Designing a minibinder against an Ideonella sakaiensis carrier domain

The binder covers a largely helical surface where leucine, methionine and isoleucine side chains lie among acidic residues. That surface belongs to the target, a carrier domain-containing protein from Ideonella sakaiensis.

Target sequence: METARAWLDRVAEEDFGAGLAGLPEDAKLRDHGLDSLDVLELTMAVEDAFGCEIDDAEVGDIDNVTVGRMLDLLERHAGLRRA

Starting binder, 74 residues: MEKEIKKTFKELEEIVDILEEKGAYGKLLQKVYKEAKEIYENSLKTGNFDEKALKYLKVVKRYALYVYKRKILN

Predicted structure:
């Protein structure tokens, strides 16, 4: 089973062309090739992949979503090990 | 392209109206819908209907439908 970090890095690269590998958890996705629309799509991709529902409040301010926030969501909703 | 953008925005607007009426119009949807509306209005003003605008509207509409499914349809 993929870790949350592996899943995130793979999907960001494959579906959005964004290189997240090796970034610290406090790195903002918008600073690394994922605008707010991409982040919205990414959260829906998590829901689709794992059959889960992510409340808007859990996403928070979409312009400030970090690698760590995505890992939190994947751990919580997909049950993946973080790394 | 103009027809598809207009249709997509109309459908998005209808979904958002329902969500607002049912109390399911949260901050994230408000933000992305506002941006979608600005993009649509600029397309109308300039007469420039491009694939980037259509993609934006389609993604926001897809999100609005996710919210509808969660909050209205259970």
């Amino acid at each position: 089973m993929e870790t949350a970090r592996a899943w995130l890095d793979r999907v960001a690269e494959e579906d959005f062309g964004a290189g997240l590998a090796g970034l610290p958890e406090d790195a903002k996705l918008r600073d690394h090739g994922l605008d707010s629309l991409d982040v919205l799509e990414l959260t829906m991709a998590v829901e689709d992949a794992f059959g889960c529902e992510i409340d808007d409040a859990e996403v928070g301010d979409i312009d400030n979503v970090t690698v760590g926030r995505m890992l939190d969501l994947l751990e919580r909703h997909a049950g993946l090990r973080r790394a | 392209m103009e027809k598809e953008i207009k249709k997509t925005f109309k459908e998005l607007e209808e979904i958002v109206d329902i969500l607002e009426e049912k109390g399911a119009y949260g901050k994230l949807l408000q933000k992305v819908y506002k941006e979608a509306k600005e993009i649509y209005e600029n397309s109308l003003k300039t007469g420039n209907f491009d694939e980037k605008a259509l993609k934006y509207l389609k993604v926001v509409k897809r999100y609005a439908l996710y919210v509808y499914k969660r909050k209205i349809l259970n």

The binder meets the target with its second and third helices. All structures and outcomes here are computed predictions, and none has been confirmed by experiment. Each trial makes one mutation in the best binder so far, called the reference, and is judged against it.

1. Would you keep the Val59Tyr variant or drop it? Result: drop it; predicted binding suffers badly. In the reference, Val59 on binder helix 3 rests against target Leu37 and Glu41. With tyrosine there, no reliable bound arrangement emerges, which suggests that the large ring fits this spot poorly.

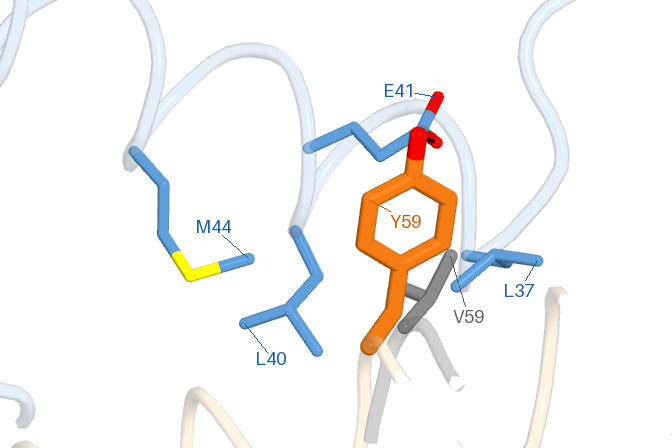
Val59Tyr, with the old side chain in gray, the new one in orange, and target Leu37, Leu40, Glu41 and Met44 in blue. In every panel, a dashed line is a polar contact in that particular model; the discussion ignores those that don't recur across predictions.

2. Is Leu28Tyr a help, a hindrance or neither? Result: a large hindrance to predicted binding. Leu28, on binder helix 2, lies against target Asp56, Val59 and Ile62. The tyrosine variant cannot be placed on the target with confidence, perhaps because a rigid ring with a polar tip cannot settle where leucine does.

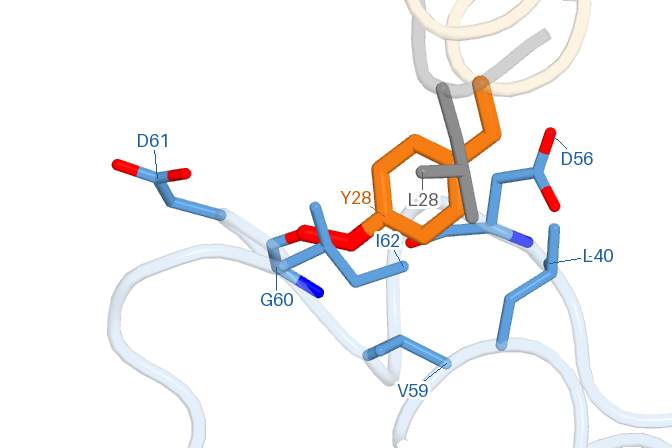
Leu28Tyr beside target Leu40, Asp56, Val59 and Ile62.

3. Does Lys52Tyr represent an improvement? Result: yes, predicted binding improves, and this variant becomes the reference. Neither residue at this helix 3 position touches the target consistently. Elsewhere, binder Tyr63 loses its hydrogen bond to target Asp56, and binder Tyr66 stops packing against target Asp48. These contacts do not explain the gain.

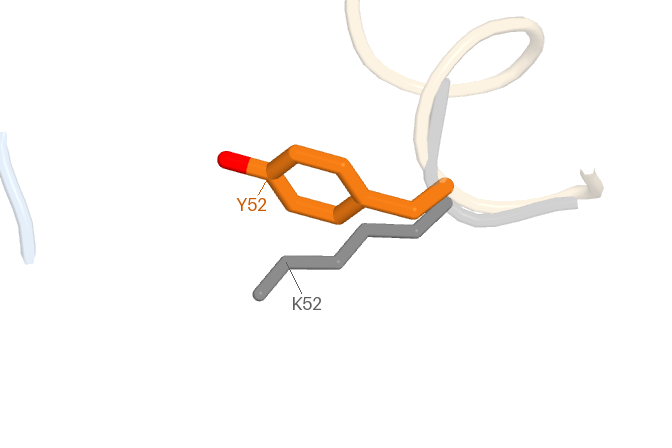
Lys52Tyr, with no target residue close enough to be drawn.

4. Before Tyr63His goes on the order sheet, does it hurt binding? Result: no, it is predicted to be essentially neutral, and the reference stays. Like tyrosine, histidine on helix 3 covers target Leu40 and Met44. It adds a hydrogen bond to target Asp56, which also gains a salt bridge from binder Arg70. Either ring seems adequate for this hydrophobic patch.

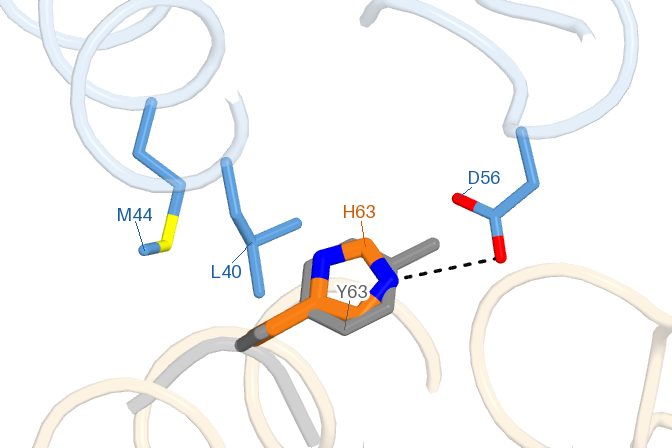
Tyr63His with target Leu40, Met44 and Asp56.

5. Should you prioritize Val59Phe? Result: no, predicted binding falls steeply. Phenylalanine keeps valine's contacts with target Leu37 and Glu41 and reaches Leu40 and Met44, while the backbone of binder helix 2 gains hydrogen bonds to target Asp56. However, binder Arg62 loses target Met44 and Asp48, and binder Tyr66 loses its hydrogen bond to that aspartate. The extra bulk may shift how helix 3 sits.

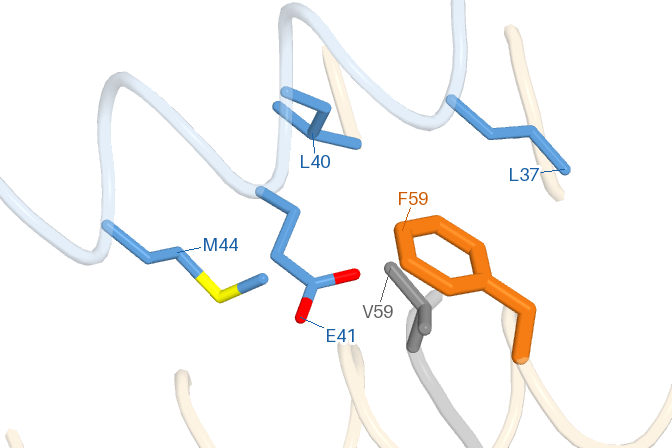
Val59Phe with target Leu37, Leu40, Glu41 and Met44.

6. Does Arg70Val make a better or a worse binder? Result: a much worse one, by prediction. Arg70, near the end of binder helix 3, forms a salt bridge with target Glu47, leans on Glu53 and hydrogen bonds to the backbone of Ile54. Valine retains only the Glu53 contact. Binder Tyr66 also leaves target Met44 and moves its hydrogen bond from target Asp48 to Glu47. A purely aliphatic side chain may suit these acidic surroundings poorly.

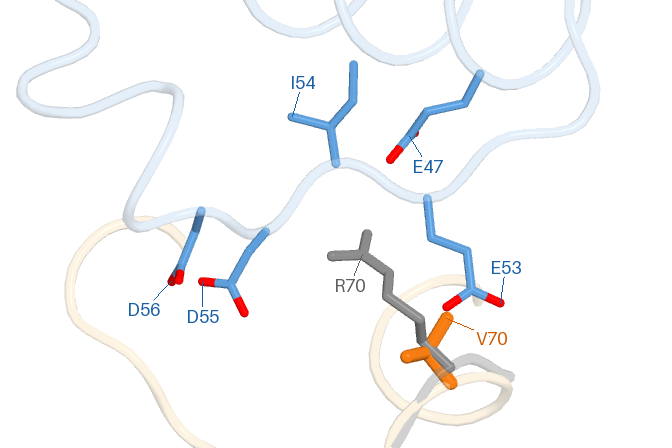
Arg70Val near target Glu47, Glu53, Ile54 and Asp56.

7. Would you keep Lys31Glu or drop it? Result: drop it; modelled binding suffers. Lys31 on binder helix 2 touches target Ile62 and pairs with Asp63. Glutamate loses both and brings a negative charge close to target Asp61. The charge reversal probably costs more than is recovered by new links from binder Tyr63 and Arg70 to target Asp56.

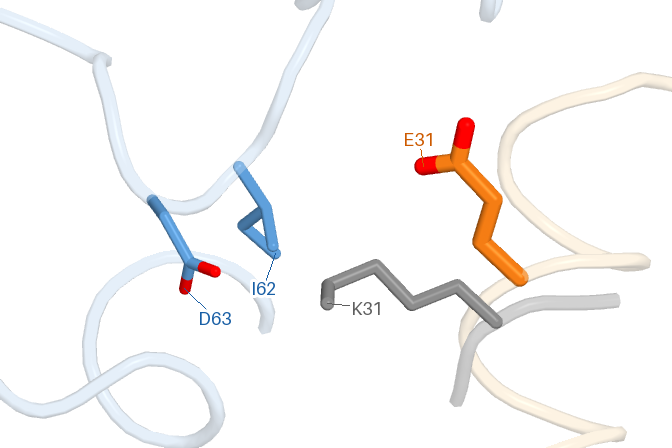
Lys31Glu beside target Ile62 and Asp63.

8. What is your verdict on Arg70His: help, hindrance or neither? Result: neither, really; predicted binding is about the same, and the reference keeps arginine. Histidine touches target Glu53 but gives up the salt bridge to Glu47 and the hydrogen bond to the Ile54 backbone. Those interactions therefore appear dispensable, at least with this polar ring in place.

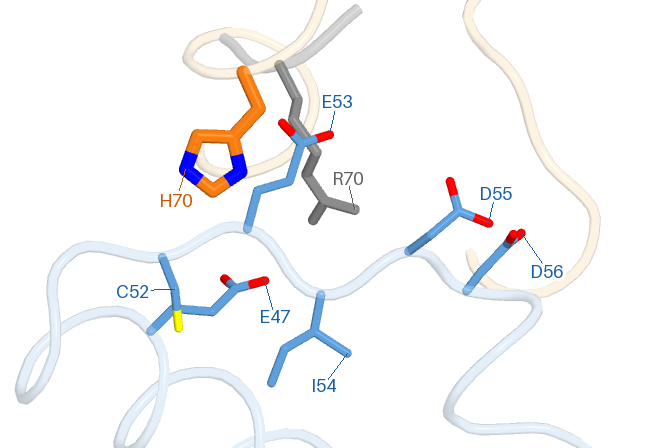
Arg70His near target Glu47, Cys52, Glu53 and Ile54.

9. Is Arg70Leu an improvement? Result: no, a large regression in predicted binding. Leucine loses arginine's links to target Glu47 and Ile54 and keeps Glu53, just as histidine does, so contacts alone cannot explain the difference. Leucine and valine both lack polar side-chain atoms, which may be costly beside carboxylates that need water or hydrogen bond partners.

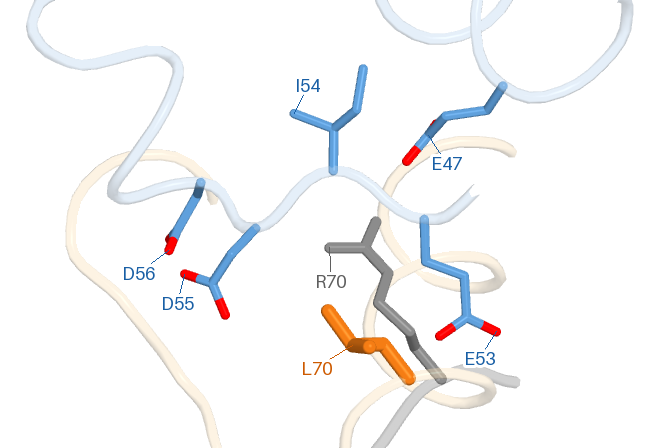
Arg70Leu near target Glu47, Glu53, Ile54 and Asp56.

10. Does Arg70Tyr deserve priority when choosing binders to make? Result: not particularly; computed binding is about level, and the reference stays. Tyrosine trades arginine's salt bridge and backbone bond for packing along target Glu47, Cys52 and Glu53 and a hydrogen bond to the Cys52 backbone. The backbone of binder Lys27 and Leu28 also bonds to target Asp56. The outcome fits the idea that position 70 needs a polar group but not necessarily a charge.

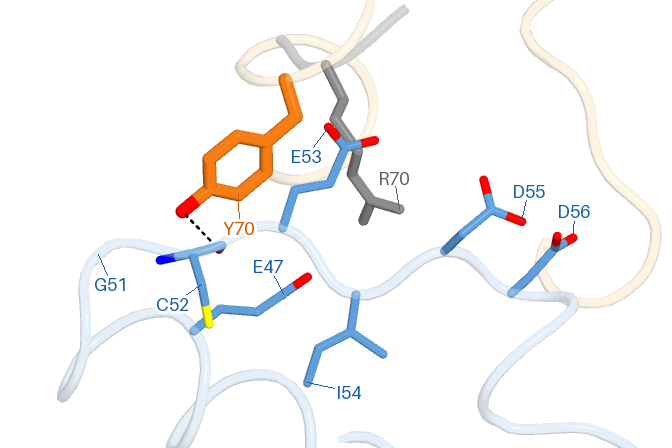
Arg70Tyr with target Glu47, Cys52, Glu53 and Ile54.

11. Before you order Lys27Ala, does it hurt binding? Result: no, the prediction is essentially neutral, and the reference is unchanged. Lys27 on binder helix 2 only grazes target Asp56, and alanine makes no lasting contact, while binder Tyr63 regains its hydrogen bond to that aspartate. The lysine apparently contributes little to the interface.

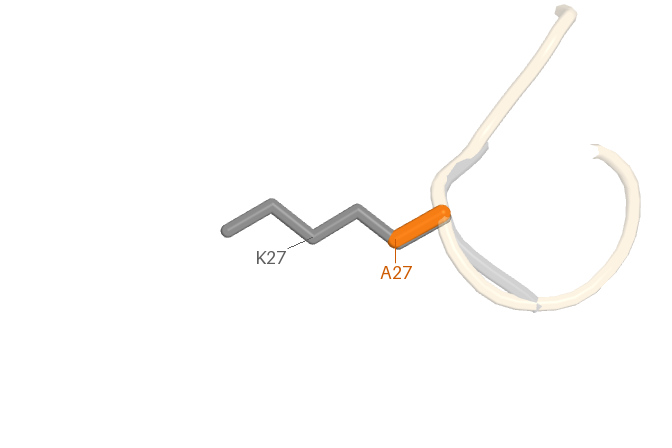
Lys27Ala, with no target residue near enough to be shown.

12. Does Leu28Met give a better or a worse binder? Result: neither; predicted binding stays comparable, and leucine remains in the reference. Methionine preserves the contacts with target Asp56 and Ile62 and adds target Val59, while binder Tyr63 bonds to target Asp56. A flexible hydrophobic chain of similar size can plausibly fill the same space.

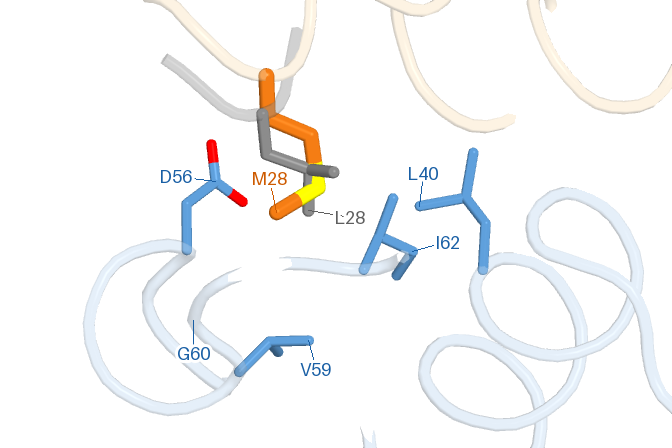
Leu28Met beside target Leu40, Asp56, Val59 and Ile62.

13. Would you keep or drop Val59Ala? Result: drop it; expected binding suffers greatly. Valine's packing against target Leu37 and Glu41 gives way to a complex too uncertain to interpret. Alanine may leave a gap where the aromatic rings supply too much bulk, suggesting a narrow size requirement.

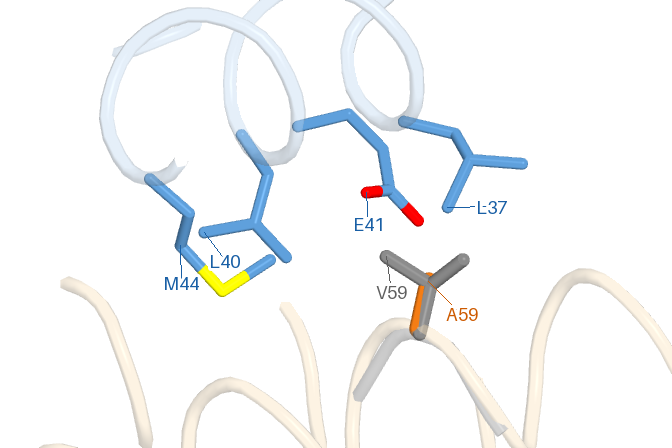
Val59Ala with target Leu37, Leu40, Glu41 and Met44.

14. Is Arg62Phe a help, a hindrance or neither? Result: a severe hindrance, as modelled. Arg62 on binder helix 3 lies against target Met44 and forms a salt bridge with Asp48. The phenylalanine variant has no dependable docked position. Arginine probably suits this boundary between greasy and acidic surface because it combines a hydrocarbon stem with a positive tip, which phenylalanine lacks.

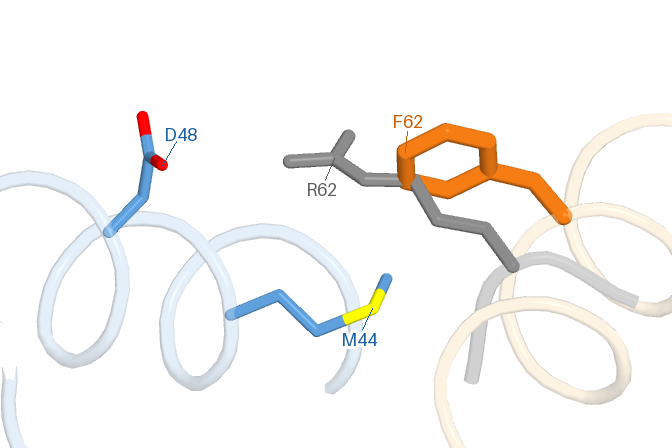
Arg62Phe beside target Met44 and Asp48.

15. Does Leu28Arg represent an improvement? Result: no, a regression in predicted binding. Arginine keeps leucine's contacts with target Asp56 and Ile62. On the target it also reaches Leu40 and Val59, hydrogen bonds to Thr43 and the Ile54 backbone, and forms salt bridges with Glu47 and Asp56. Meanwhile, binder Arg62 leaves target Met44 and Asp48 for Glu41, binder Tyr66 loses target Glu47, and binder Glu35 nears the like charge of target Asp63. Burying a charge and disturbing other contacts may outweigh the additions.

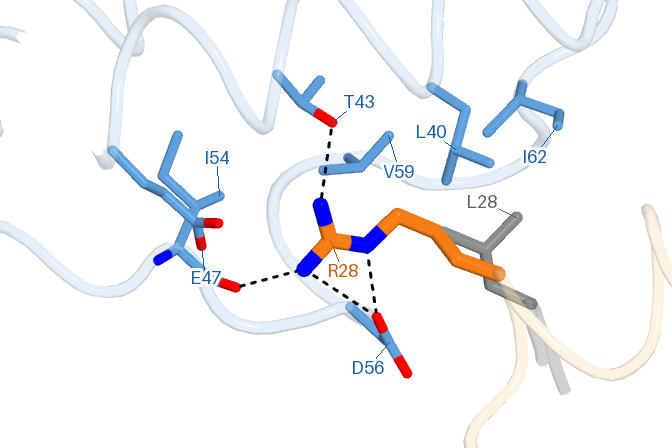
Leu28Arg among target Leu40, Thr43, Glu47, Ile54, Asp56, Val59 and Ile62.

16. Should you prioritize Val59Pro? Result: no, computed binding falls sharply. Where valine sits against target Leu37 and Glu41, proline yields no trustworthy complex. It has a different shape and cannot donate a backbone hydrogen bond, so it may both spoil the close fit and distort helix 3.

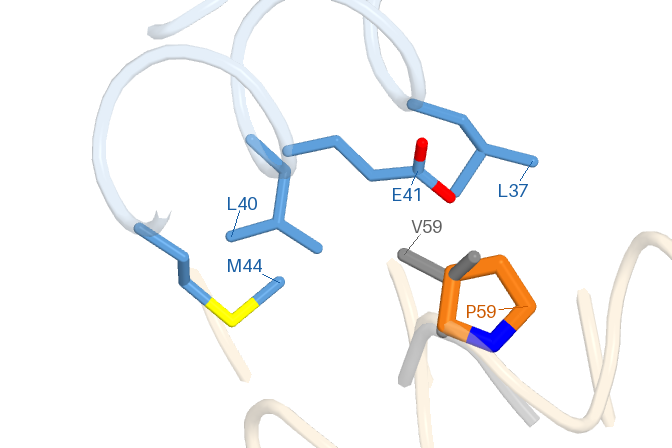
Val59Pro with target Leu37, Leu40, Glu41 and Met44.

17. Does Tyr66Arg turn this into a better or a worse binder? Result: a much better binder by prediction, and the new reference, which also carries Lys52Tyr. Tyr66 on binder helix 3 touches target Met44 and Glu47 and hydrogen bonds to Asp48. Arginine still lies against Met44, adds a hydrogen bond to its backbone and forms salt bridges with both Glu47 and Asp48. Matching these adjacent acids with a positive group likely explains the gain, even though binder Glu35 moves close to target Asp63.

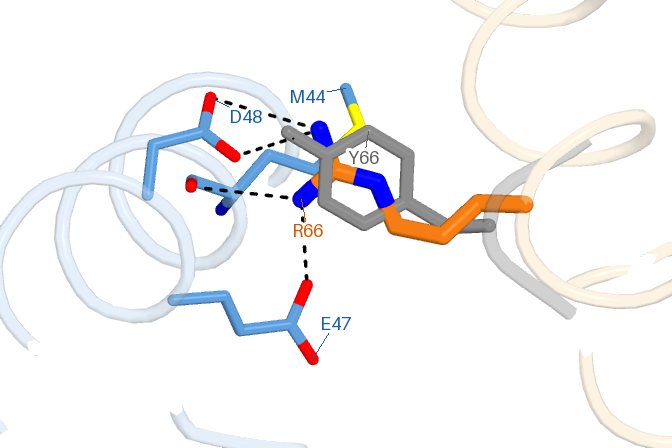
Tyr66Arg with target Met44, Glu47 and Asp48.

18. Would you keep the Val32Phe variant or drop it? Result: keep it; predicted binding improves, and it becomes the reference. Val32 on binder helix 2 touches only target Leu40, whereas phenylalanine spreads across Ser36, Leu37, Leu40 and Ile62. Binder Tyr63 regains its hydrogen bond to target Asp56, and binder Glu35 no longer crowds target Asp63. The ring probably fills hydrophobic space that valine leaves open.

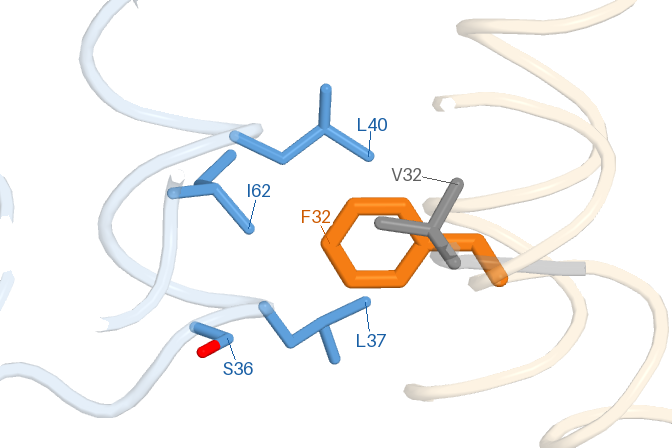
Val32Phe with target Ser36, Leu37, Leu40 and Ile62.

The best design overall is Val32Phe/Lys52Tyr/Tyr66Arg. It is predicted to bind far better than the starting binder, with a confidently modelled interface.

Final sequence: MEKEIKKTFKELEEIVDILEEKGAYGKLLQKFYKEAKEIYENSLKTGNFDEYALKYLKVVKRYALRVYKRKILN

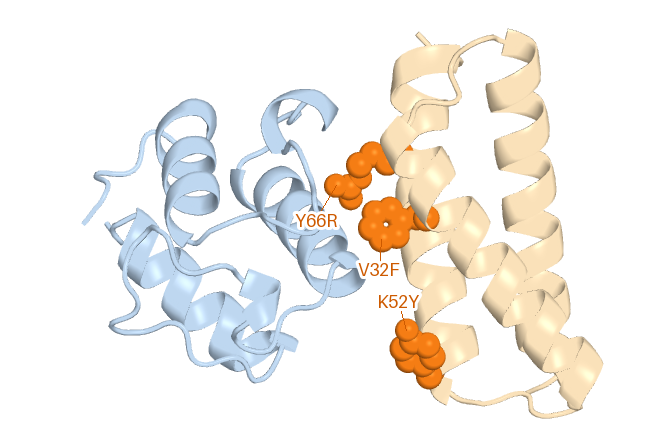
The final complex, with the target in pale blue, the binder in pale orange and the Val32Phe/Lys52Tyr/Tyr66Arg side chains as orange spheres.

The predictions favor a closely fitted hydrophobic center over target Leu37, Leu40, Met44 and Ile62. On the binder, that means leucine or methionine at 28, phenylalanine at 32, valine at 59, and tyrosine or histidine at 63. Around it they favor positive side chains facing the target's acids: in the final design, binder Lys31 pairs with target Asp63, Lys55 with Asp38, Arg62 with Glu41, and Arg66 with Glu47 and Asp48. Binder position 70 accepts arginine, histidine or tyrosine, and tyrosine is preferred to lysine at 52 for reasons the contacts do not reveal.

The predictions disfavor larger, smaller or helix-breaking replacements for binder Val59, tyrosine or arginine at 28, glutamate at 31, phenylalanine at 62, and valine or leucine at 70. Extra contacts alone are a poor guide, especially when a new side chain gains them while its neighbors lose theirs.